# A nanobody against tRNA_anti-like

The target is tRNA_anti-like, from Bacteroidota.

Target sequence: MLKKRKFFWWGILLLLMIGISWGYYLYQKPHQSAAGESANVTIEADSLYTQYASNEKACDGKYMGKVLEVSGKLAEIQRNGPSEVWILATNGAGGGGINCQLFTGEKVPEPRPKPGDKVTIKGRCTGWLVMDVTLSDCVVEK

Starting nanobody, numbered sequentially along the chain: EVQLVESGGGLVQAGGSLRLSCVASGIISDNARLAWYRQPPGNERDWVATIQGGSTTYADSVKGRFTVSRDNAKNTLYLQMNSLEPEDTATYYCWDSQNLIWGQGTLVTVSS

Here is the predicted structure of the unmutated complex.
């Protein structure tokens, strides 16, 4: 009786430890760039911006959490040490853009693109913030 | 066509201040994304500060020392630079990201 209950609790403990270990493994998994992920959607910066500016809620349902491949002219490169934000220009009336937070330490193709160049950036859509559509874990593609 | 002309550069001692101006010769919308970049000798042009619609952002290296501002009536972008360090020595450029146009640059030299 007691020995049977101890084995039952050992089985439960083992499953809990497996679940906790797996959950901890998934939680501690390094945040990864979008480099190895296929884009769910390929879209122009102007189109993405225009859709979000017209209906944020619908676009959050359509794009949030998805990997987007976005093409447009580079408006700015904002460097802060290892951190880089690349902003794609749009022709939207609000003067906003696509805010692309590069994955930290991401290598950029040489020669490095400059403001004014057309680029393609792949990243995970995180929604709308102030005047920009935001992407995270971005990589610069050719 | 829009043209940008920077001015206010010069030689200043460390700890000093300068105010740069960038005058546009054409129409720039009130919500245009305008920026200052700088190119240290022998280095690439690098971002300093951005202003758009009254919102400002700064590179960490200049945050708290530099202030970007805009006078829409004078069609002028400003960069107030305080507590200057020798590492701030560079040619400073005005950038209009809406029209994709650079200014000619103004040289700032900070002596130790």
């Amino acid at each position: 009786m007691l020995k049977k209950r101890k084995f039952f609790w050992w089985g439960i403990l083992l499953l809990l430890m497996i679940g906790i270990s797996w959950g901890y493994y998934l939680y501690q998994k390094p945040h990864q760039s979008a480099a190895g992920e296929s884009a769910n959607v390929t879209i122009e910066a102007d189109s993405l911006y225009t859709q979000y500016a017209s209906n944020e809620k619908a676009c959050d349902g359509k794009y949030m959490g998805k990997v987007l491949e976005v093409s447009g002219k580079l408006a700015e490169i904002q460097r802060n040490g290892p951190s880089e934000v690349w902003i794609l220009a749009t022709n939207g009336a609000g003067g906003g853009g696509i805010n692309c937070q590069l994955f930290t330490g991401e290598k950029v193709p040489e020669p490095r693109p400059k403001p004014g160049d057309k680029v393609t950036i792949k990243g995970r859509c995180t929604g709308w913030l102030v005047m920009d559509v935001t992407l995270s874990d971005c990589v610069v593609e050719k | 066509e829009v043209q940008l002309v920077e001015s206010g550069g010069g030689l200043v001692q460390a700890g000093g201040s300068l105010r740069l101006s960038c005058v546009a010769s054409g129409i720039i919308s009130d919500n245009a994304r305008l920026a200052w970049y700088r190119q240290p000798p022998g280095n690439e042009r690098d971002w300093v500060a951005t202003i758009q619609g009254g919102s400002t952002t700064y590179a960490d290296s200049v945050k708290g020392r530099f202030t970007v501002s805009r006078d829409n009536a004078k069609n002028t972008l400003y960069l107030q630079m305080n507590s200057l360090e020798p590492e701030d020595t560079a040619t400073y450029y005005c950038w209009d990201s809406q029209n994709l146009i650079w200014g000619q640059g103004t040289l700032v030299t900070v002596s130790s």

All structures and shifts in binding described here come from computation, and none has been checked by experiment.

## CDR2 and CDR3 along the target's strands and loops

The first design puts glutamate in place of the binder's Ser55, tryptophan in place of Ser97 and glutamate in place of Gln98, and is expected to reduce affinity sharply. Originally, Ser97 rests against the target's Ala75, while the other two have no lasting contact. The variant cannot be placed reliably, so its new contacts are unknown and the starting sequence remains the working design.

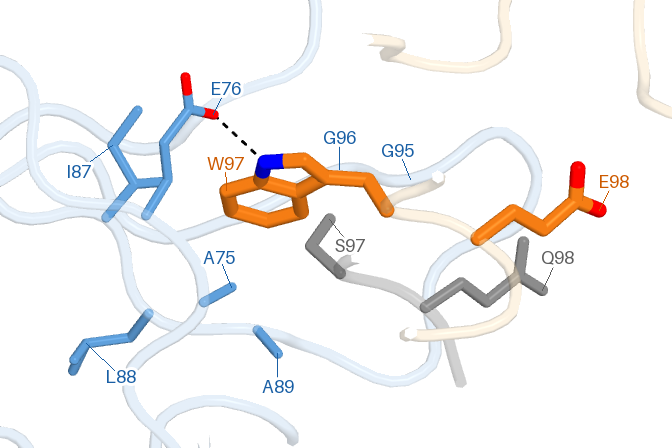
Tryptophan in place of Ser97 and glutamate in place of Gln98 near the target's Ala75, Glu76 and Ile87, with old side chains gray, new ones orange and target residues blue. Throughout, dashed lines are the polar contacts of just the one model drawn; the text follows the consensus of the predictions, so the two can differ.

Leucine in place of Gln52, glutamate in place of Ser55 and valine in place of Thr57 are together expected to enhance affinity. Gln52 hydrogen-bonds to the backbone of the target's Gly95, whereas leucine lies against both Gly95 and Met131. Glu55 just reaches the target's Val130, and Val57 grazes its Gln78 as threonine did. A nonpolar side chain plausibly suits the methionine, though no single substitution can be credited. All three enter the working design.

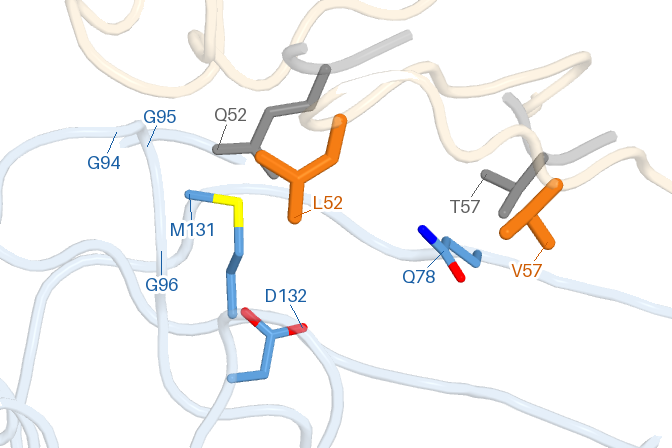
Leucine in place of Gln52 and valine in place of Thr57, with the target's Gln78, Gly95 and Met131.

With valine in place of Thr50, phenylalanine in place of Leu52 and isoleucine in place of Leu100, affinity is expected to fall steeply. The working design has Thr50 hydrogen-bonded to the target's Glu76, Leu52 on Gly95 and Met131, and Leu100 on Gly116. No dependable binding mode emerges for the variant. Losing the threonine hydroxyl or crowding position 52 could be responsible, and the set is dropped.

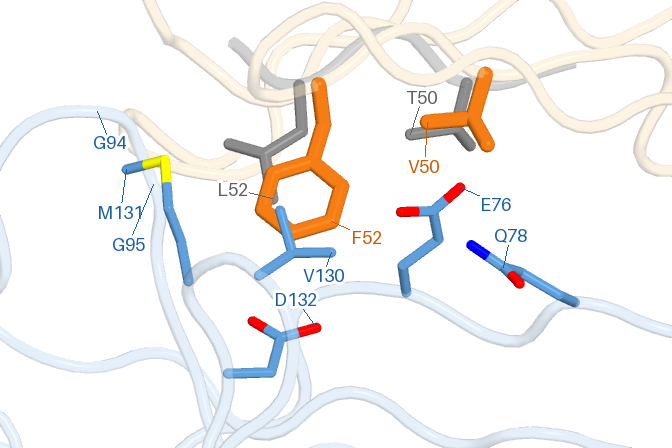
Phenylalanine in place of Leu52 and valine in place of Thr50, with the target's Glu76, Gly95 and Met131.

Tyrosine in place of Asn31, histidine in place of Thr50 and tryptophan in place of Gly53 are expected to reduce affinity greatly. His50 keeps the hydrogen bond to the target's Glu76 and adds one to Gln78. Trp53 bonds to the Gly94 backbone and lies against Gly94 and Met131, while binder positions 31 and 52 both lose Met131. The large rings may displace better-fitting neighbours, but the contacts do not clearly explain so large a loss. The working design is unchanged.

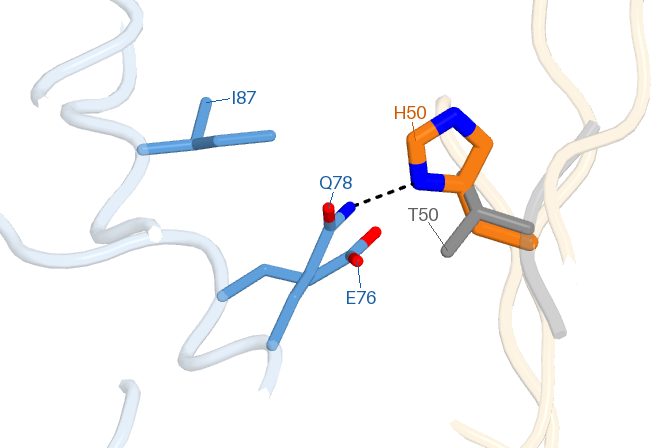
Histidine in place of Thr50, with the target's Glu76, Gln78 and Ile87.

The next design has tryptophan in place of Ser97, glutamate in place of Gln98 and glutamine in place of Leu100, a combination expected to enhance affinity. Where serine met only the target's Ala75, the indole ring spreads over Ala75, Glu76, Ile87 and Ala89, a largely nonpolar patch. Gln100 trades leucine's contact with Gly116 for a hydrogen bond to the Ala75 backbone, and Glu98 has no stable partner. The binder shifts, and its Tyr37 gains a hydrogen bond to Glu76 as Trp47 loses one.

All three are carried forward. Trp97 and Glu98 also appeared in the first design, so their effect seems to depend on the accompanying residues at 52, 57 or 100.

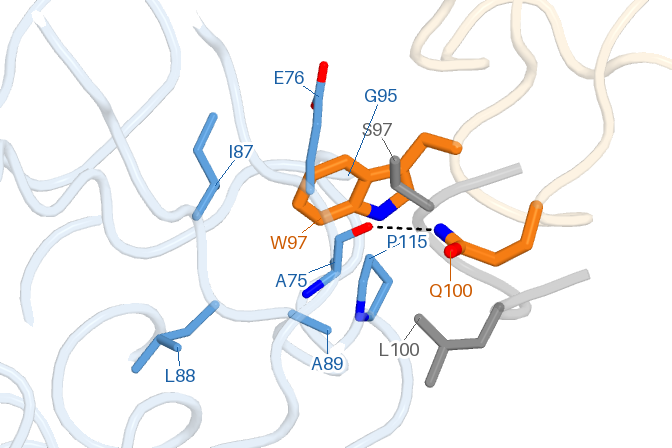
Tryptophan in place of Ser97 and glutamine in place of Leu100, with the target's Ala75, Glu76, Ile87 and Ala89.

## CDR1 and CDR2 around Met131 and Asp132

Tyrosine in place of Arg33 is expected to reduce affinity severely. The arginine forms a salt bridge with the target's Asp132 and lies along Met131, and without it the model finds no convincing complex. Since nothing else changes, this position evidently matters, probably because a neutral ring cannot replace a long, positive side chain beside an aspartate. Arg33 stays.

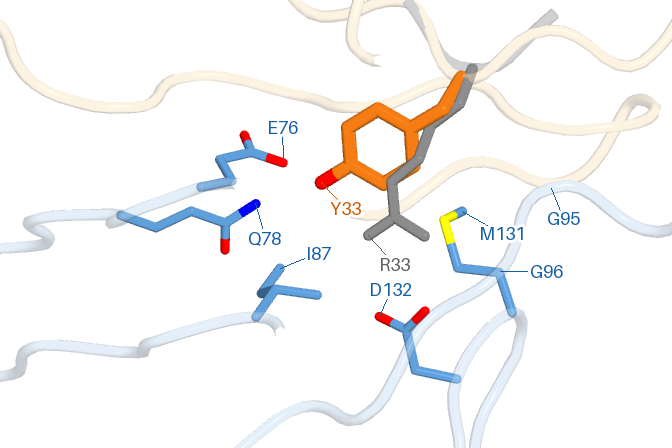
Tyrosine in place of Arg33, overlaid on the earlier design's pose, with the target's Glu76, Met131 and Asp132.

A large drop in affinity is expected from arginine in place of Leu52, lysine in place of Glu55 and leucine in place of Ala59. In the working design, Leu52 sits against the target's Gly94, Gly95 and Met131, Glu55 rests on Val130, and Ala59 has no regular contact. The variant's position is uncertain. Positive charges may be poorly suited to this uncharged surface, and none of the three is kept.

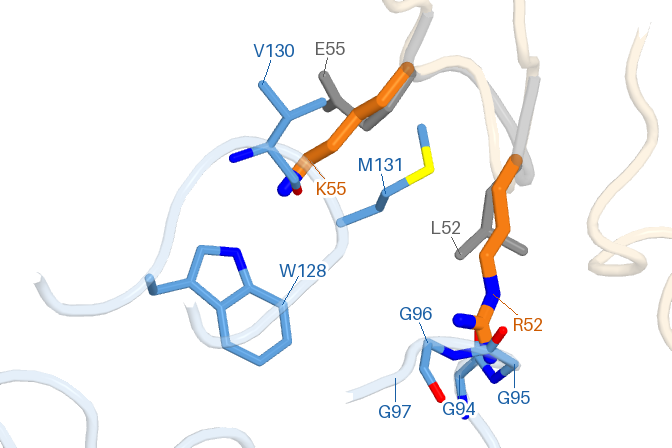
Arginine in place of Leu52 and lysine in place of Glu55, overlaid on the earlier pose, with the target's Gly94, Gly95, Val130 and Met131.

Asparagine in place of Arg33, asparagine in place of Leu52 and glutamate in place of Gln100 are expected to reduce affinity heavily. No trustworthy arrangement is found, but each substitution removes a plausible asset: the charge paired with the target's Asp132, the nonpolar cover on Met131, and the amide that can donate a hydrogen bond to the Ala75 backbone. Their shares cannot be separated, and the design is set aside.

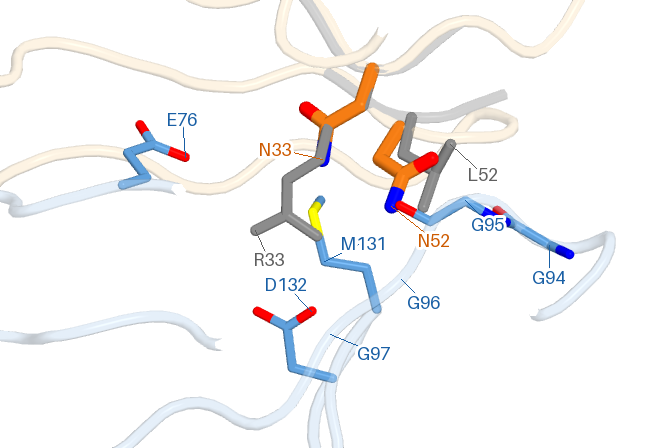
Asparagine in place of both Arg33 and Leu52, overlaid on the earlier pose, with the target's Gly95, Met131 and Asp132.

On its own, leucine in place of Thr50 is expected to reduce affinity by a wide margin. Thr50 now rests against the target's Met131, which might seem to invite a greasier residue, yet the variant has no well-defined placement. Leucine may be too bulky here, or too nonpolar so near the target's Glu76. Threonine is retained, having also fared better than the combinations containing valine or histidine.

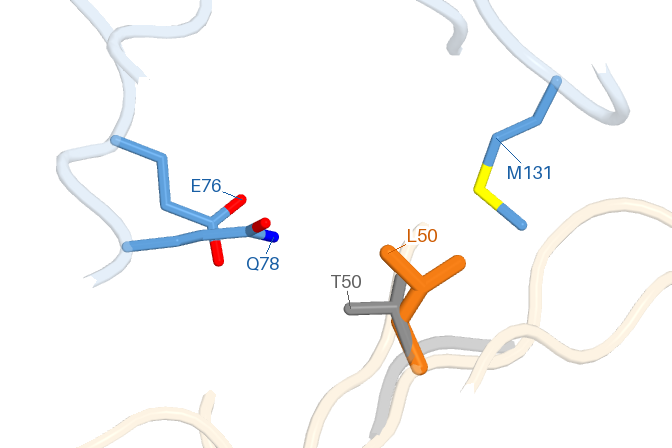
Leucine in place of Thr50, overlaid on the earlier pose, with the target's Glu76, Gln78 and Met131.

Phenylalanine in place of Leu52, this time alone, is expected to lower affinity substantially. The ring keeps leucine's contacts with the target's Gly94, Gly95 and Met131 and adds Gly96, so lost contacts are not the explanation. A rigid ring may fit this glycine-rich loop less comfortably than a smaller aliphatic chain. Leu52 stays.

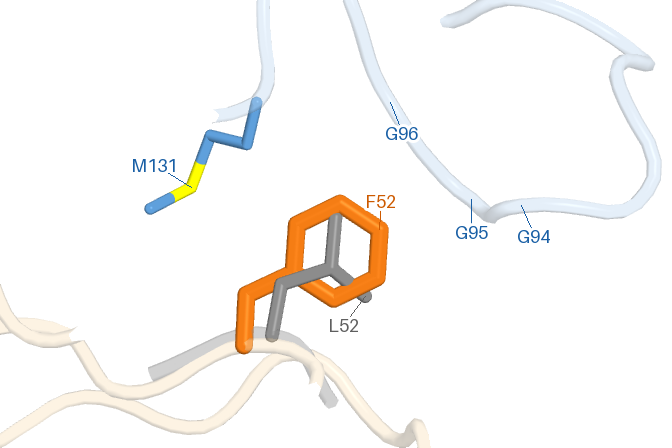
Phenylalanine in place of Leu52, with the target's Gly94, Gly95, Gly96 and Met131.

## Binder loops facing Glu76 and the glycine-rich loop

With tyrosine in place of Trp97, affinity is expected to decline sharply. Tyrosine still covers the target's Ala75, Glu76 and Ile87, but exchanges Ala89 for Gly95. In CDR2, Leu52 loses the target's Gly95 and Val57 loses Met131. The broader indole probably fills the patch better and helps seat the other loops, so tryptophan is kept.

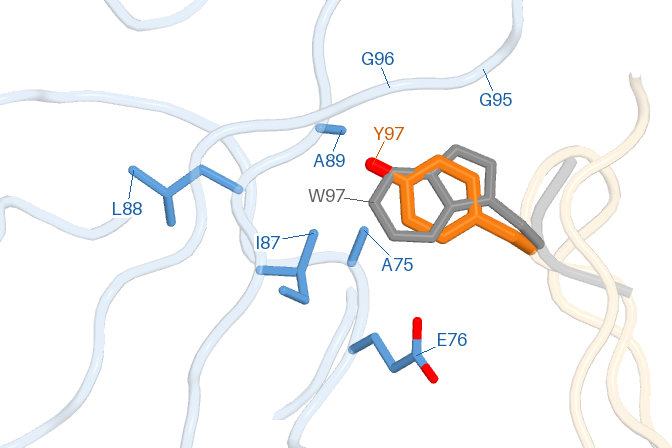
Tyrosine in place of Trp97, with the target's Ala75, Glu76, Ile87, Ala89 and Gly95.

Arginine in place of Leu34 is expected to enhance affinity. Neither residue has a persistent contact with the target. The neighbouring Arg33, however, gains a salt bridge to the target's Glu76, a main-chain hydrogen bond with Gly94 and contact with Gly95, while Leu52 loses Gly95. The benefit therefore appears indirect, perhaps through a repositioning of CDR1. Arg34 joins the working design.

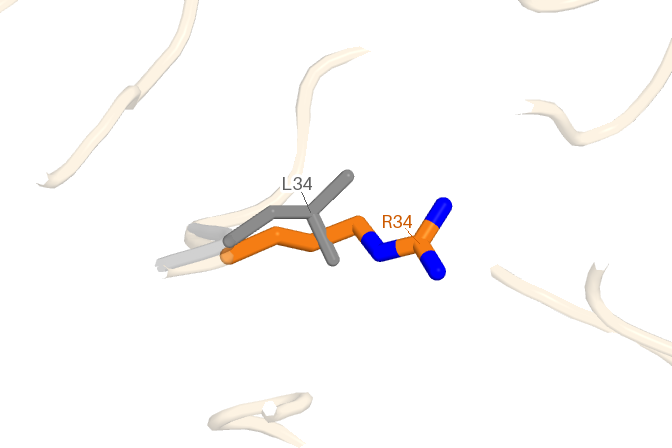
Arginine in place of Leu34, with no target residue close enough to be drawn.

Serine in place of Ala32, lysine in place of Arg33 and phenylalanine in place of Leu52 are expected to reduce affinity drastically. Before the change, Ala32 brushes the target's Gly94, Arg33 bridges Glu76 and Asp132, and Leu52 meets Gly94 and Met131. Afterwards, no reliable complex is predicted. Phe52 was already unfavorable alone, so this design says little about lysine, and it is discarded.

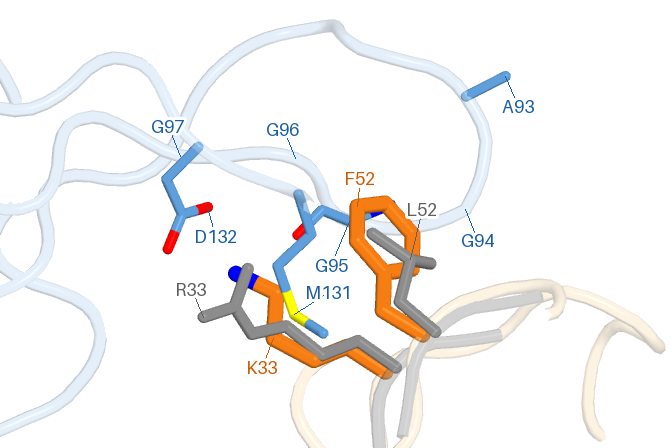
Lysine in place of Arg33 and phenylalanine in place of Leu52, overlaid on the earlier pose, with the target's Gly94, Gly95, Met131 and Asp132.

A much lower affinity is expected with lysine in place of Arg33, threonine in place of Ile51 and glycine in place of Thr56. Ile51 and Thr56 only skim the target's Met131, with Thr56 also near Val130. The variant's contacts cannot be assigned with confidence. Lysine keeps the charge but may not span Glu76 and Asp132 as arginine's forked tip does, and the other two could loosen CDR2. The working design stands.

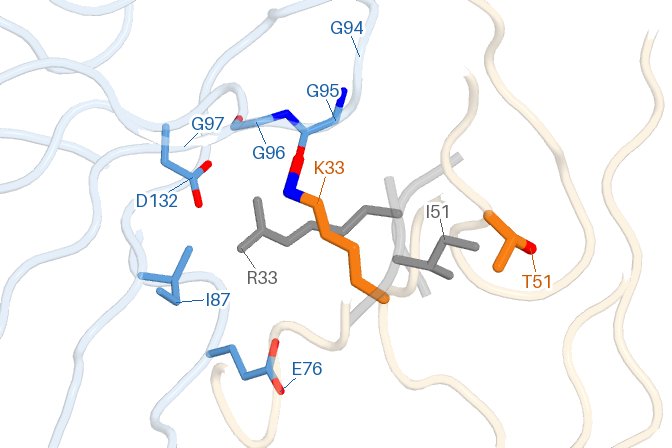
Lysine in place of Arg33 and threonine in place of Ile51, with the target's Glu76, Gly95 and Asp132.

Proline in place of Ile51, arginine in place of Glu55 and asparagine in place of Gln100 are expected to reduce affinity strongly. The original residues respectively graze the target's Met131, rest on Val130 and bond to the Ala75 backbone, whereas the variant has no credible placement. Proline could distort CDR2, arginine reverses a charge, and asparagine may fall short of Ala75. None is adopted.

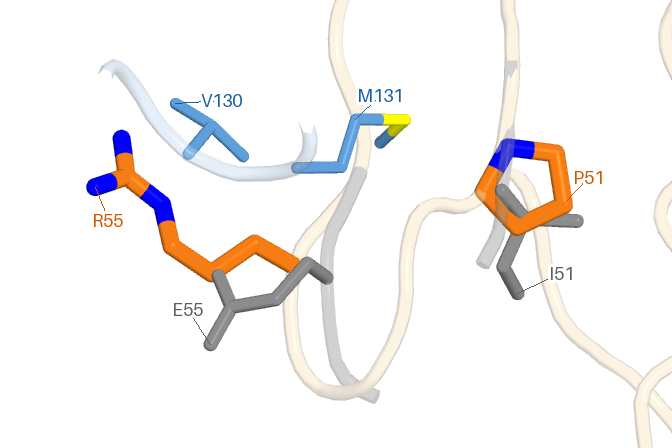
Arginine in place of Glu55 and proline in place of Ile51, overlaid on the earlier pose, with the target's Val130 and Met131.

## The whole interface

The best design carries Arg34, Leu52, Glu55, Val57, Trp97, Glu98 and Gln100. Its interface is modelled with confidence, and it is expected to enhance affinity greatly over the starting nanobody.

Final sequence: EVQLVESGGGLVQAGGSLRLSCVASGIISDNARRAWYRQPPGNERDWVATILGGETVYADSVKGRFTVSRDNAKNTLYLQMNSLEPEDTATYYCWDWENQIWGQGTLVTVSS

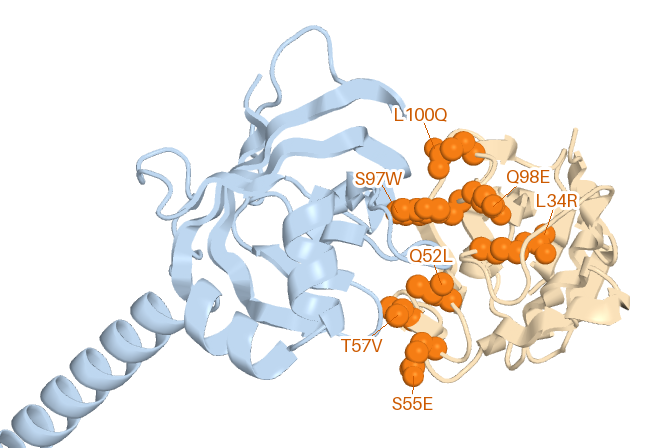
The final complex, with the target pale blue, the binder pale orange and side chains that differ from the start as orange spheres.

The predictions favor arginine at binder position 33, reaching the target's Glu76 and Asp132, with Arg34 helping indirectly. They favor tryptophan at 97 over the Ala75, Ile87 and Ala89 patch, accompanied by Gln100 bonding to the Ala75 backbone. Around the target's Val130 and Met131, the preferred set is compact Thr50, aliphatic Leu52 and Val57, and Glu55. Framework residues, never varied here, complete the interface: Tyr37 and Trp95's neighbouring CDR3 ring both meet the target's Glu76, Trp47 lies on Gln78, and Glu44 pairs with Arg79.

The clearest things to avoid, each tested alone, are tyrosine at 33 or 97, leucine at 50 and phenylalanine at 52. Lysine at 33 and positive charges in CDR2 also look unfavorable, though only in combinations. On this target, the predictions favor a close fit in size and charge over added bulk in CDR2.